Notes on an antibody Fv against a fimbrial chaperone

The surface to be covered here belongs to a periplasmic fimbrial chaperone from Salmonella enterica, one of a family of proteins that escort fimbrial subunits to their assembly site. The patch is made mostly of strands and the loops beside them, with a short piece of helix at the edge. It mixes greasy and aromatic side chains with a few charged ones, so a binder has to satisfy both kinds of chemistry. The structures and the effects on binding described below were all computed by prediction models, and none was measured in a laboratory.

The target chain, possibly one domain of the full protein, is: MDKTHPWQTKLTLTYQSDGVIFDNPTPFYLVISNAGSKENETASGFKNLLIAPREKVTSPIKGASLGSSPVVGYVDDYGGHRLLVFTCSGNTCKVNEEKTRDAEKKANK

The binder is an antibody Fv, a heavy and a light variable domain, and it begins as: VH: QVQLVQSGAEVKKPGASVKVSCRASGYTITKSVLHWVRQAPGQGLEWMGWSLPKYGMTNYTQKFQGRVTLTTDTSINTAYMELSRLRPDDTAVYYCARQGRNGDEPLGLDPWGQGTLVTVSS VL: QSVLTQPPSASGSPGQSVTISCTGTSNDVGLRDRVSWYQHHPGKAPKLMIYEVSKRLSGVPDRFSGSKSGNTASLTVSGLQAEDEADYYCNSLIGPLIYVFGGGTKLTVL

Folding the sequences together gives this model.
């Protein structure tokens, strides 16, 4: 169901000394088009990611560049750019669904 | 009215490179994902990869990593697929094909270019 | 090379129905309702016929229909006509912009 992208909201980030782990625990591919500390910002050195089912990919970007509320762009089935807003606790970040819905409403208008 | 028009047939020797063009009309080529698919003689369709120029993204199947380069010239609304270190088994018809952009368009490859025959022989 | 299995050939007489199968796995055909069917006449570009399992592209006759059960998708061509003689390929969108094709089926109208 494309209106809800429940697999995309399962993406987690883990900050490490040498990069950021993008963890895809789902049976679906994820295509990541952007990562930054806010909407429309790209962390220095970020390159798009293709994350296979149940795999993790480490990006050589710094967690400090993403901060405590990173915004990640992903690609939907149609090649459209979509957003995920995260909230971090320590060095682990999970999707904040409320902030994501708010960001998506703003971006879609 | 959306159309993709490809460059003409090419004959190449093993070890050379070929660059196939795909010109879009009826839409701006950077607005949609463009796929590349080939068909060798007597074989089925083989998906090679895609480009999404708006975000600077490309992806290729593992088979083509290191040999395929997808580029776009926005000033002439044209995409390119370059295949290097050609082998005789790269002989095929190469197609570009557009991916629909949203839920109001079919989720599939439509339209396709007319195809470009690349023959690799000594 | 394909991960989706189609019969290499199928045939029928004018007016009959023919069904072409496309068998994958729970990681492709069975994962999502993202199966498409393409018609390919020799010397022409492939043409999208069916997308999202059962949706017909505008202009495609309603004698073409698609369905899916488990890990197998099917294309049925009813009221078979001479112009339906072509190669037919299924594919599955297994992730954003990630397609896998079937091996193709040559449909002959007898």
């Amino acid at each position: 169901m494309d209106k809800t992208h429940p697999w995309q909201t399962k993406l987690t980030l883990t900050y490490q000394s040498d990069g950021v782990i993008f963890d895809n625990p789902t049976p679906f591919y994820l295509v990541i088009s952007n990562a930054g500390s806010k909407e429309n910002e790209t962390a220095s050195g970020f390159k798009n990611l293709l994350i296979a089912p149940r795999e993790k990919v480490t990006s050589p970007i710094k967690g400090a560049s993403l901060g405590s509320s990173p915004v990640v762009g992903y690609v939907d089935d149609y090649g459209g750019h979509r957003l995920l807003v995260f909230t971090c606790s320590g060095n682990t970040c999970k999707v904040n669904e409320e902030k994501t819905r708010d960001a998506e409403k703003k971006a879609n208008k | 009215q959306v159309q993709l028009v490809q460059s003409g047939a090419e004959v190449k020797k093993p070890g050379a490179s070929v660059k196939v063009s795909c010109r879009a009309s009826g839409y701006t080529i950077t607005k949609s994902v463009l796929h590349w698919v080939r068909q060798a003689p007597g074989q089925g369709l083989e998906w090679m990869g895609w480009s999404l120029p708006k975000y600077g993204m490309t992806n290729y199947t593992q088979k083509f990593q290191g040999r395929v380069t997808l580029t776009t010239d926005t000033s002439i609304n044209t995409a390119y697929m370059e295949l290097s270190r050609l082998r005789p088994d790269d002989t095929a018809v190469y197609y570009c094909a557009r991916q629909g952009r949203n839920g109001d368009e079919p989720l599939g490859l439509d339209p396709w270019g007319q195809g470009t025959l690349v023959t690799v022989s000594s | 090379q394909s991960v989706l299995t189609q019969p290499p050939s199928a045939s029928g007489s004018p007016g009959q129905s023919v069904t072409i199968s496309c068998t994958g796995t729970s990681n492709d055909v069975g994962l999502r309702d993202r199966v498409s069917w393409y018609q390919h006449h020799p010397g022409k570009a492939p043409k999208l016929m069916i997308y999202e399992v059962s949706k017909r592209l505008s202009g495609v006759p309603d004698r073409f229909s698609g369905s899916k059960s488990g890990n197998t998708a099917s294309l049925t061509v009813s009221g078979l006509q001479a112009e339906d003689e072509a190669d037919y390929y299924c594919n599955s969108l297994i992730g954003p912009l990630i397609y896998v094709f079937g091996g193709g089926t040559k449909l002959t109208v007898l």

Residues are numbered sequentially along each chain as shown, not by an antibody scheme. In the starting model the light chain covers the target's W7, F28, Y29 and V31 with L31 and R32 from its first loop and P96 and I98 from its third. Light R32 and R34 also form salt bridges with the target's D2 and D77. The heavy chain brings L52, Y55 and M57 from its second loop to the target's V75, H81 and nearby strand residues, while Q99 and L107 from its third loop meet D77 and Y78. This design is the first running best, and each candidate is compared with whichever design holds that place at the time.

The first candidate carries light I98->T, in the third light-chain loop. The old isoleucine lies against the target's Y29. With threonine there, the candidate is less likely to bind, by the model, and the running best stays as it was. The model gives the threonine no reliable position. A probable reason is that threonine is more polar and offers less greasy surface to an aromatic neighbor.

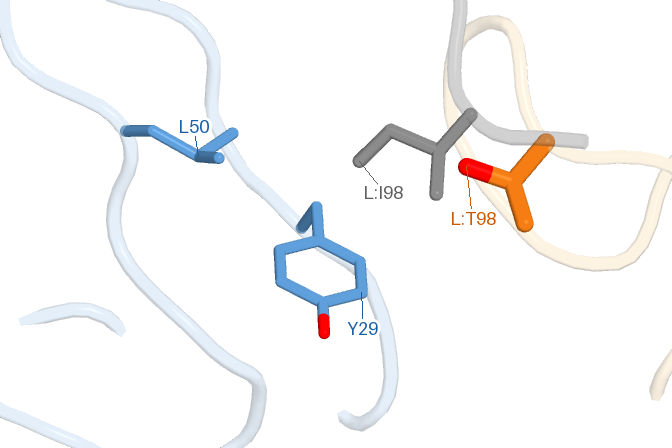
Light I98->T, with the old side chain in gray, the new one in orange and the target's Y29 and L50 in blue. Only one of the repeated predictions is pictured each time, with dashes for its possible hydrogen bonds; some don't hold up in repeat predictions, and the text doesn't count them.

The next candidate joins heavy L107->A + light G95->A. Heavy L107, in the third heavy loop, touches the target's D77 and Y78; light G95 only comes near Y29 and D77. The pair is predicted to be harmless, with binding about level, and it is not carried forward. Heavy A107 keeps Y78 but gives up D77, and light A95 now rests on Y29. Heavy N102 and light R34 also gain contact with Y78, while the side chain of heavy Q99 loses its hydrogen bond to the D77 backbone. The new contacts may offset the smaller side chain at 107, though the pair cannot show what each replacement does alone.

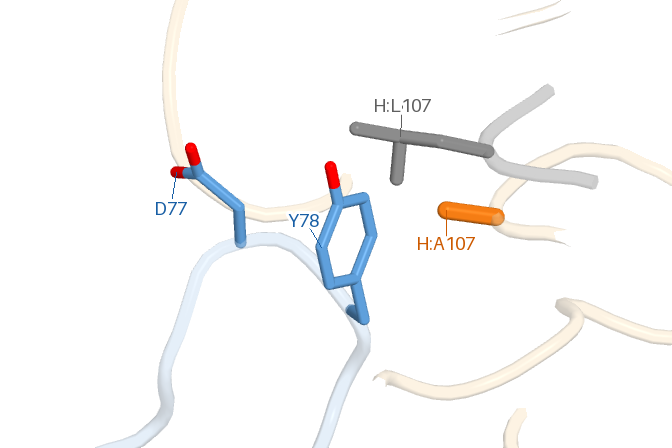
Heavy L107->A beside the target's D77 and Y78.

A triple replacement follows: heavy N102->Y + light L97->I + light I98->R. Heavy N102 sits close to the target's Y78 without much contact, light L97 lies against V75 and G79, and light I98 covers Y29. By the model this candidate is far less likely to bind, and the running best remains. None of the three new side chains is placed with any confidence, so there are no new contacts to interpret. Arginine at light 98 puts a charge where a greasy side chain had been, which may contribute, but the three changes cannot be separated.

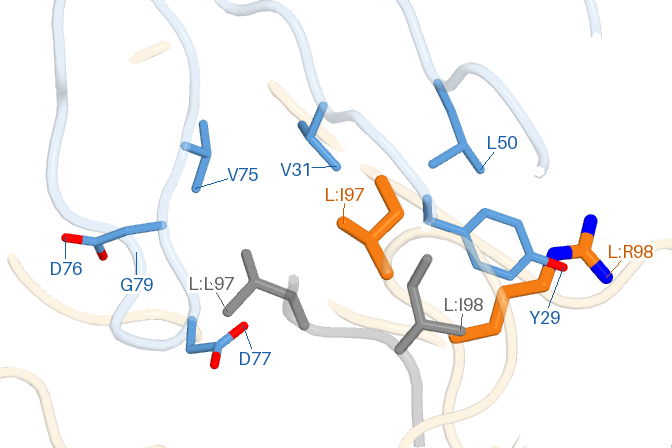
Light L97->I and light I98->R, laid onto the earlier design's pose, with the target's Y29, V31, L50, V75, D76, D77 and G79.

Now consider heavy G103->S + light R34->Q. Heavy G103, in the third loop, sits near the target's Y78, and light R34, in the first loop, forms salt bridges with D2 and D77. The two together are predicted to be harmless, and the running best is kept. Heavy S103 settles against Y78, while light Q34 finds no lasting partner on the target. Neutral glutamine cannot form a salt bridge, but light R32 still pairs with the same two acids, which may be why the loss is tolerated.

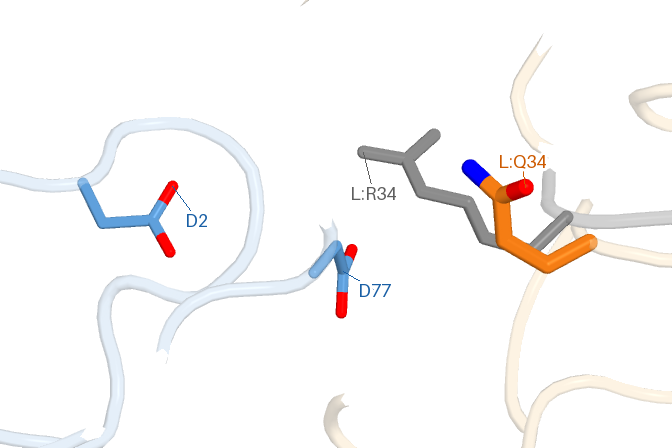
Light R34->Q near the target's D2 and D77.

The same heavy position returns in heavy G103->R + light N27->Q. The glycine again has only slight contact with Y78, and light N27, in the first loop, has no steady contact with the target. This candidate is more likely to bind, by the model, so both replacements are carried forward. Heavy R103 lies along Y78, though it also sits near the target's R82, a like charge that would be expected to count against it. Light Q27 comes near P27 and P53, and the side chain of heavy R101 gains a hydrogen bond to the G79 backbone. The greater reach of arginine over glycine may help, but the gain belongs to the pair.

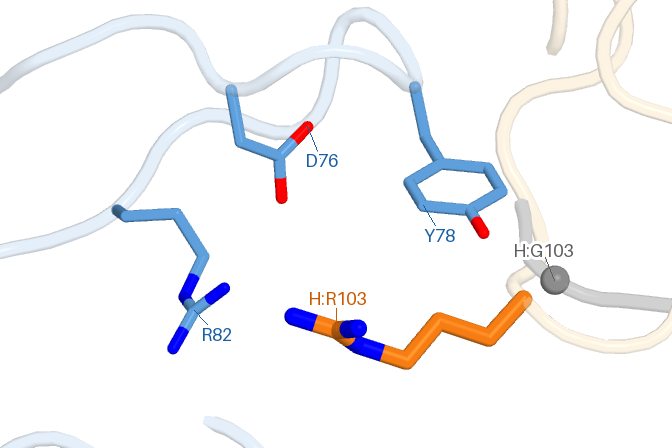
Heavy G103->R with the target's D76, Y78 and R82.

Light L93->M is tested by itself on this new running best. The leucine, in the third light loop, rests against the target's D77. The replacement is predicted to be helpful and is carried forward. Methionine touches the same aspartate as before, so the listed contacts do not explain the improvement.

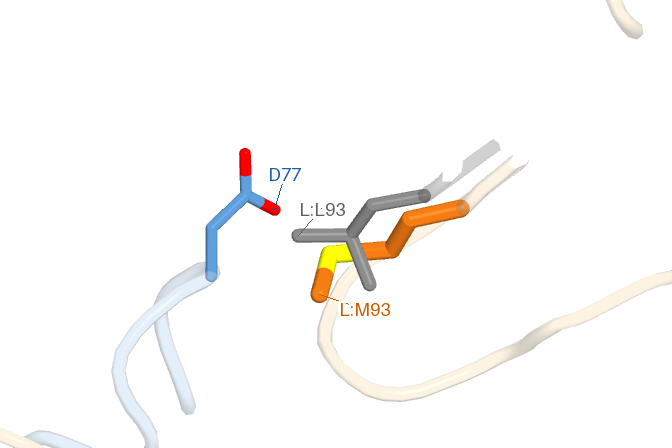
Light L93->M beside the target's D77.

Three heavy replacements come next: L52->I + Y55->T + R101->K. In the running best, L52 lies against the target's G79, Y55 covers H81, and the side chain of R101 is hydrogen-bonded to the G79 backbone. With all three changed, the candidate is more likely to bind, by the model, and it becomes the running best. I52 keeps G79. T55 still covers H81 and now hydrogen-bonds to it as well, whereas K101 is left only near Y78 and G79. The small, polar threonine seems to suit the histidine, but the trial does not show which replacement brings the gain.

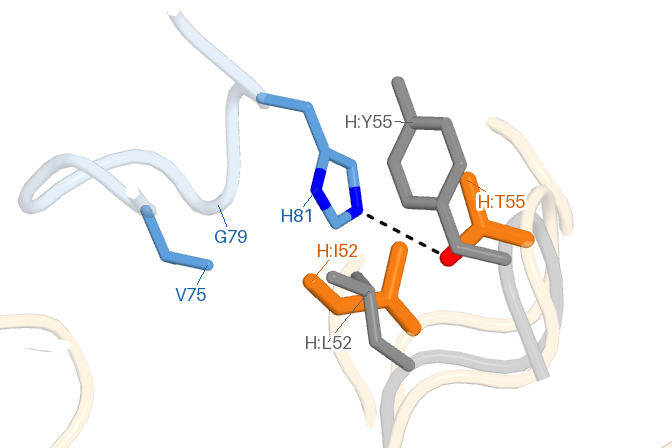
Heavy L52->I and heavy Y55->T with the target's V75, G79 and H81.

Attention moves to light P96->V, a single replacement in the third light loop. The proline sits among the target's W7, Y29, V31 and D76. By the model, the valine version is far less likely to bind, and the proline stays. V96 keeps W7, V31 and D76 and adds V75, but loses Y29. Light I94 also leaves Y29, light L97 leaves V75, and light Q27 leaves P53. Losing the aromatic contact may matter, yet valine is greasy too, and the contacts alone do not account for so large a drop.

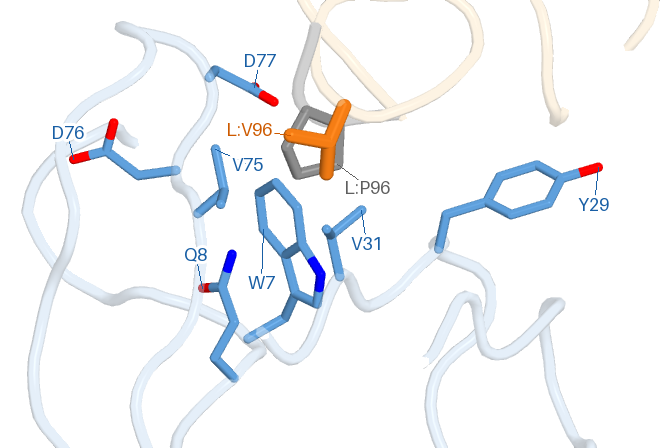
Light P96->V with the target's W7, Q8, Y29, V31, V75, D76 and D77.

Next door, light L97->Y is also tried alone. The leucine rests on the target's V75 and G79. The tyrosine is predicted to be strongly harmful, and the running best is unchanged. This is a useful puzzle, because Y97 makes more contacts: it touches V75, D77, Y78 and G79, and its side chain hydrogen-bonds to the backbone of Y78 and G79. Heavy I52, however, loses G79. Tyrosine's bulk may crowd its neighbors, an inference that warns against judging a replacement by its number of contacts.

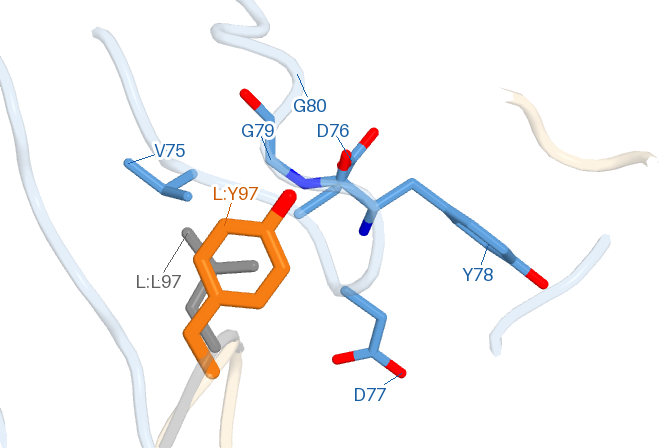
Light L97->Y with the target's V75, D76, D77, Y78, G79 and G80.

The following candidate has heavy V33->Y + heavy T55->R. V33, in the first heavy loop, is only near the target's Y78 and G79, while T55 covers H81 and hydrogen-bonds to it. Together the two make binding far less likely, by the model, and neither is kept. Y33 rests on G79 and its side chain hydrogen-bonds to that residue's backbone, but R55 holds nothing steadily. Heavy I52 also loses G79, and heavy M57 loses V75. The lost H81 contact is a plausible part of the harm, although the pair leaves the blame unassigned.

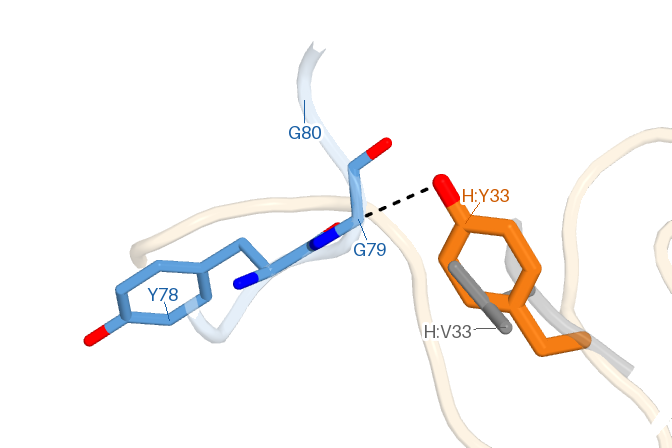
Heavy V33->Y near the target's Y78, G79 and G80.

The first light loop is then altered at three places: L31->I + R32->V + R34->S. L31 lies against the target's P27 and F28, R32 touches F28 and forms a salt bridge with D77, and R34 forms another with D77. The triple replacement is predicted to be very harmful, and the running best stands. I31 keeps both of its contacts, while V32 and S34 have no steady ones. Removing both positive charges facing D77 is the likely reason, though this trial alone cannot exclude a part for I31.

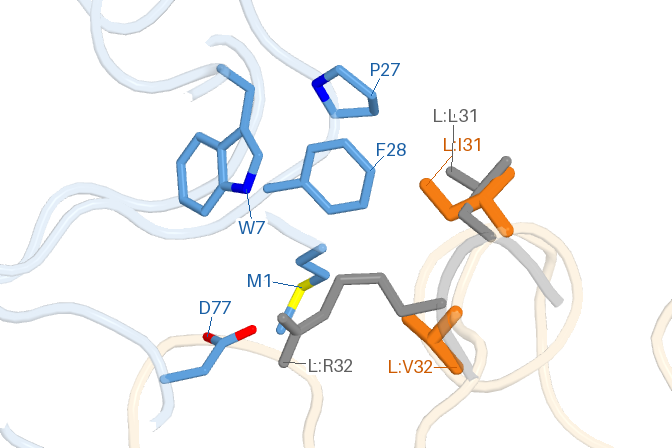
Light L31->I and light R32->V with the target's M1, W7, P27, F28 and D77.

Another triple spans both chains: heavy W50->T + heavy Q99->L + light I98->D. W50 is only near the target's V31, the side chain of Q99 hydrogen-bonds to the D77 backbone, and light I98 now rests on L50. This candidate is far less likely to bind, by the model, and is set aside. T50 has no steady contact, L99 is merely near D77, and D98 is merely near Y29. Heavy I52 and M57 also shift their contacts, and light P96 loses W7. A charged aspartate is a poor match for greasy L50, but the effects of the three remain mixed.

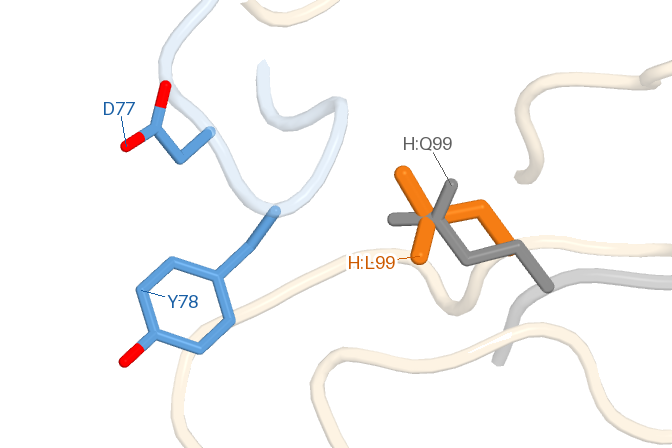
Heavy Q99->L with the target's D77 and Y78.

Light L31->I is now examined by itself. The leucine touches the target's P27 and F28. The replacement is predicted to be harmless, with binding about the same, and the leucine is retained. I31 touches the same two residues, as might be expected of a side chain equally greasy and similar in size. It follows that the earlier triple probably failed through R32->V, R34->S or both.

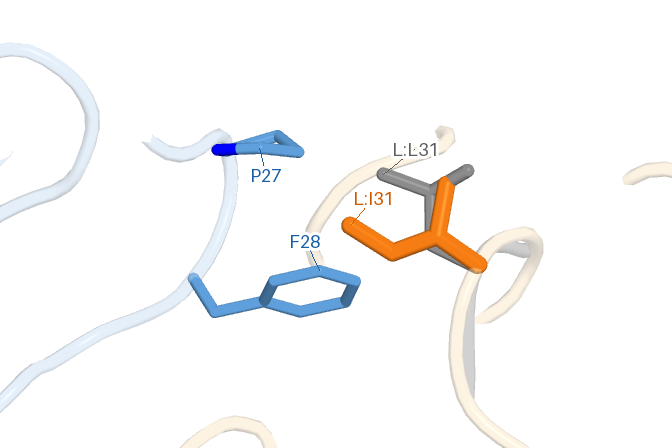
Light L31->I with the target's P27 and F28.

At the same position, light L31->P is tried alone, replacing the same contacts with P27 and F28. It is far less likely to bind, by the model, and the running best is unchanged. P31 has no steady contact with the target, light Q27 loses P53, and light I98 loses L50. The smaller proline probably fails to supply the greasy contact that leucine and isoleucine both make.

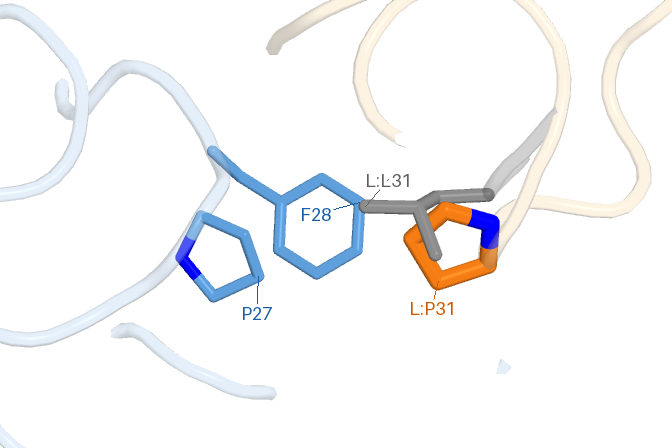
Light L31->P with the target's P27 and F28.

The overall best is therefore the design reached with heavy L52->I + Y55->T + R101->K, which also carries heavy G103->R, light N27->Q and light L93->M. By the model it is far more likely to bind than the starting design, and its sequence is: VH: QVQLVQSGAEVKKPGASVKVSCRASGYTITKSVLHWVRQAPGQGLEWMGWSIPKTGMTNYTQKFQGRVTLTTDTSINTAYMELSRLRPDDTAVYYCARQGKNRDEPLGLDPWGQGTLVTVSS VL: QSVLTQPPSASGSPGQSVTISCTGTSQDVGLRDRVSWYQHHPGKAPKLMIYEVSKRLSGVPDRFSGSKSGNTASLTVSGLQAEDEADYYCNSMIGPLIYVFGGGTKLTVL

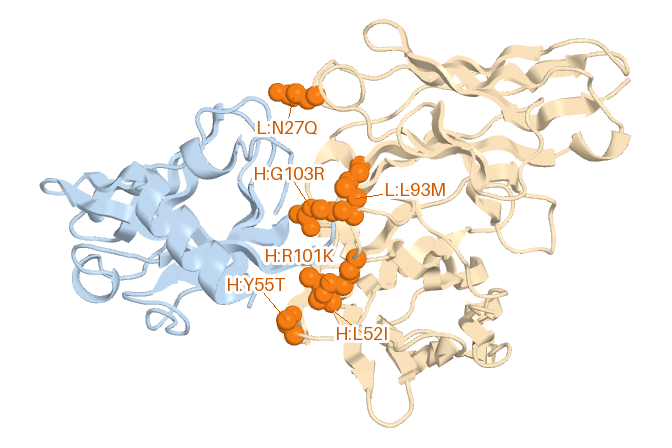
The whole final complex, with the target in pale blue, the binder in pale orange and the side chains that differ from the start as orange spheres.

What does this target want from a binder? The predictions favor a greasy light-chain side over the target's W7, P27, F28, Y29, V31 and L50. Light 31 should be leucine or isoleucine, not proline. Light 96 should stay proline, since even valine is predicted to be costly. Light 97 should stay leucine, because tyrosine is harmful despite its extra contacts. Light 98 should stay isoleucine: threonine alone is harmful, and arginine and aspartate appear only in poor combinations. Light 93 favors methionine over leucine.

D77 calls for positive charge. Light 34 tolerates glutamine, at least alongside heavy G103->S, but losing the arginines at both 32 and 34 should be avoided.

On the heavy side, the evidence comes mostly from combinations and is softer. Threonine at 55, facing H81, and arginine at 103, along Y78, both belong to improved candidates, while arginine at 55 belongs to a poor one. Heavy 107 appears to tolerate alanine. The broad lesson is to keep the greasy contacts greasy, keep positive charge near D77, and distrust added bulk even when it adds contacts.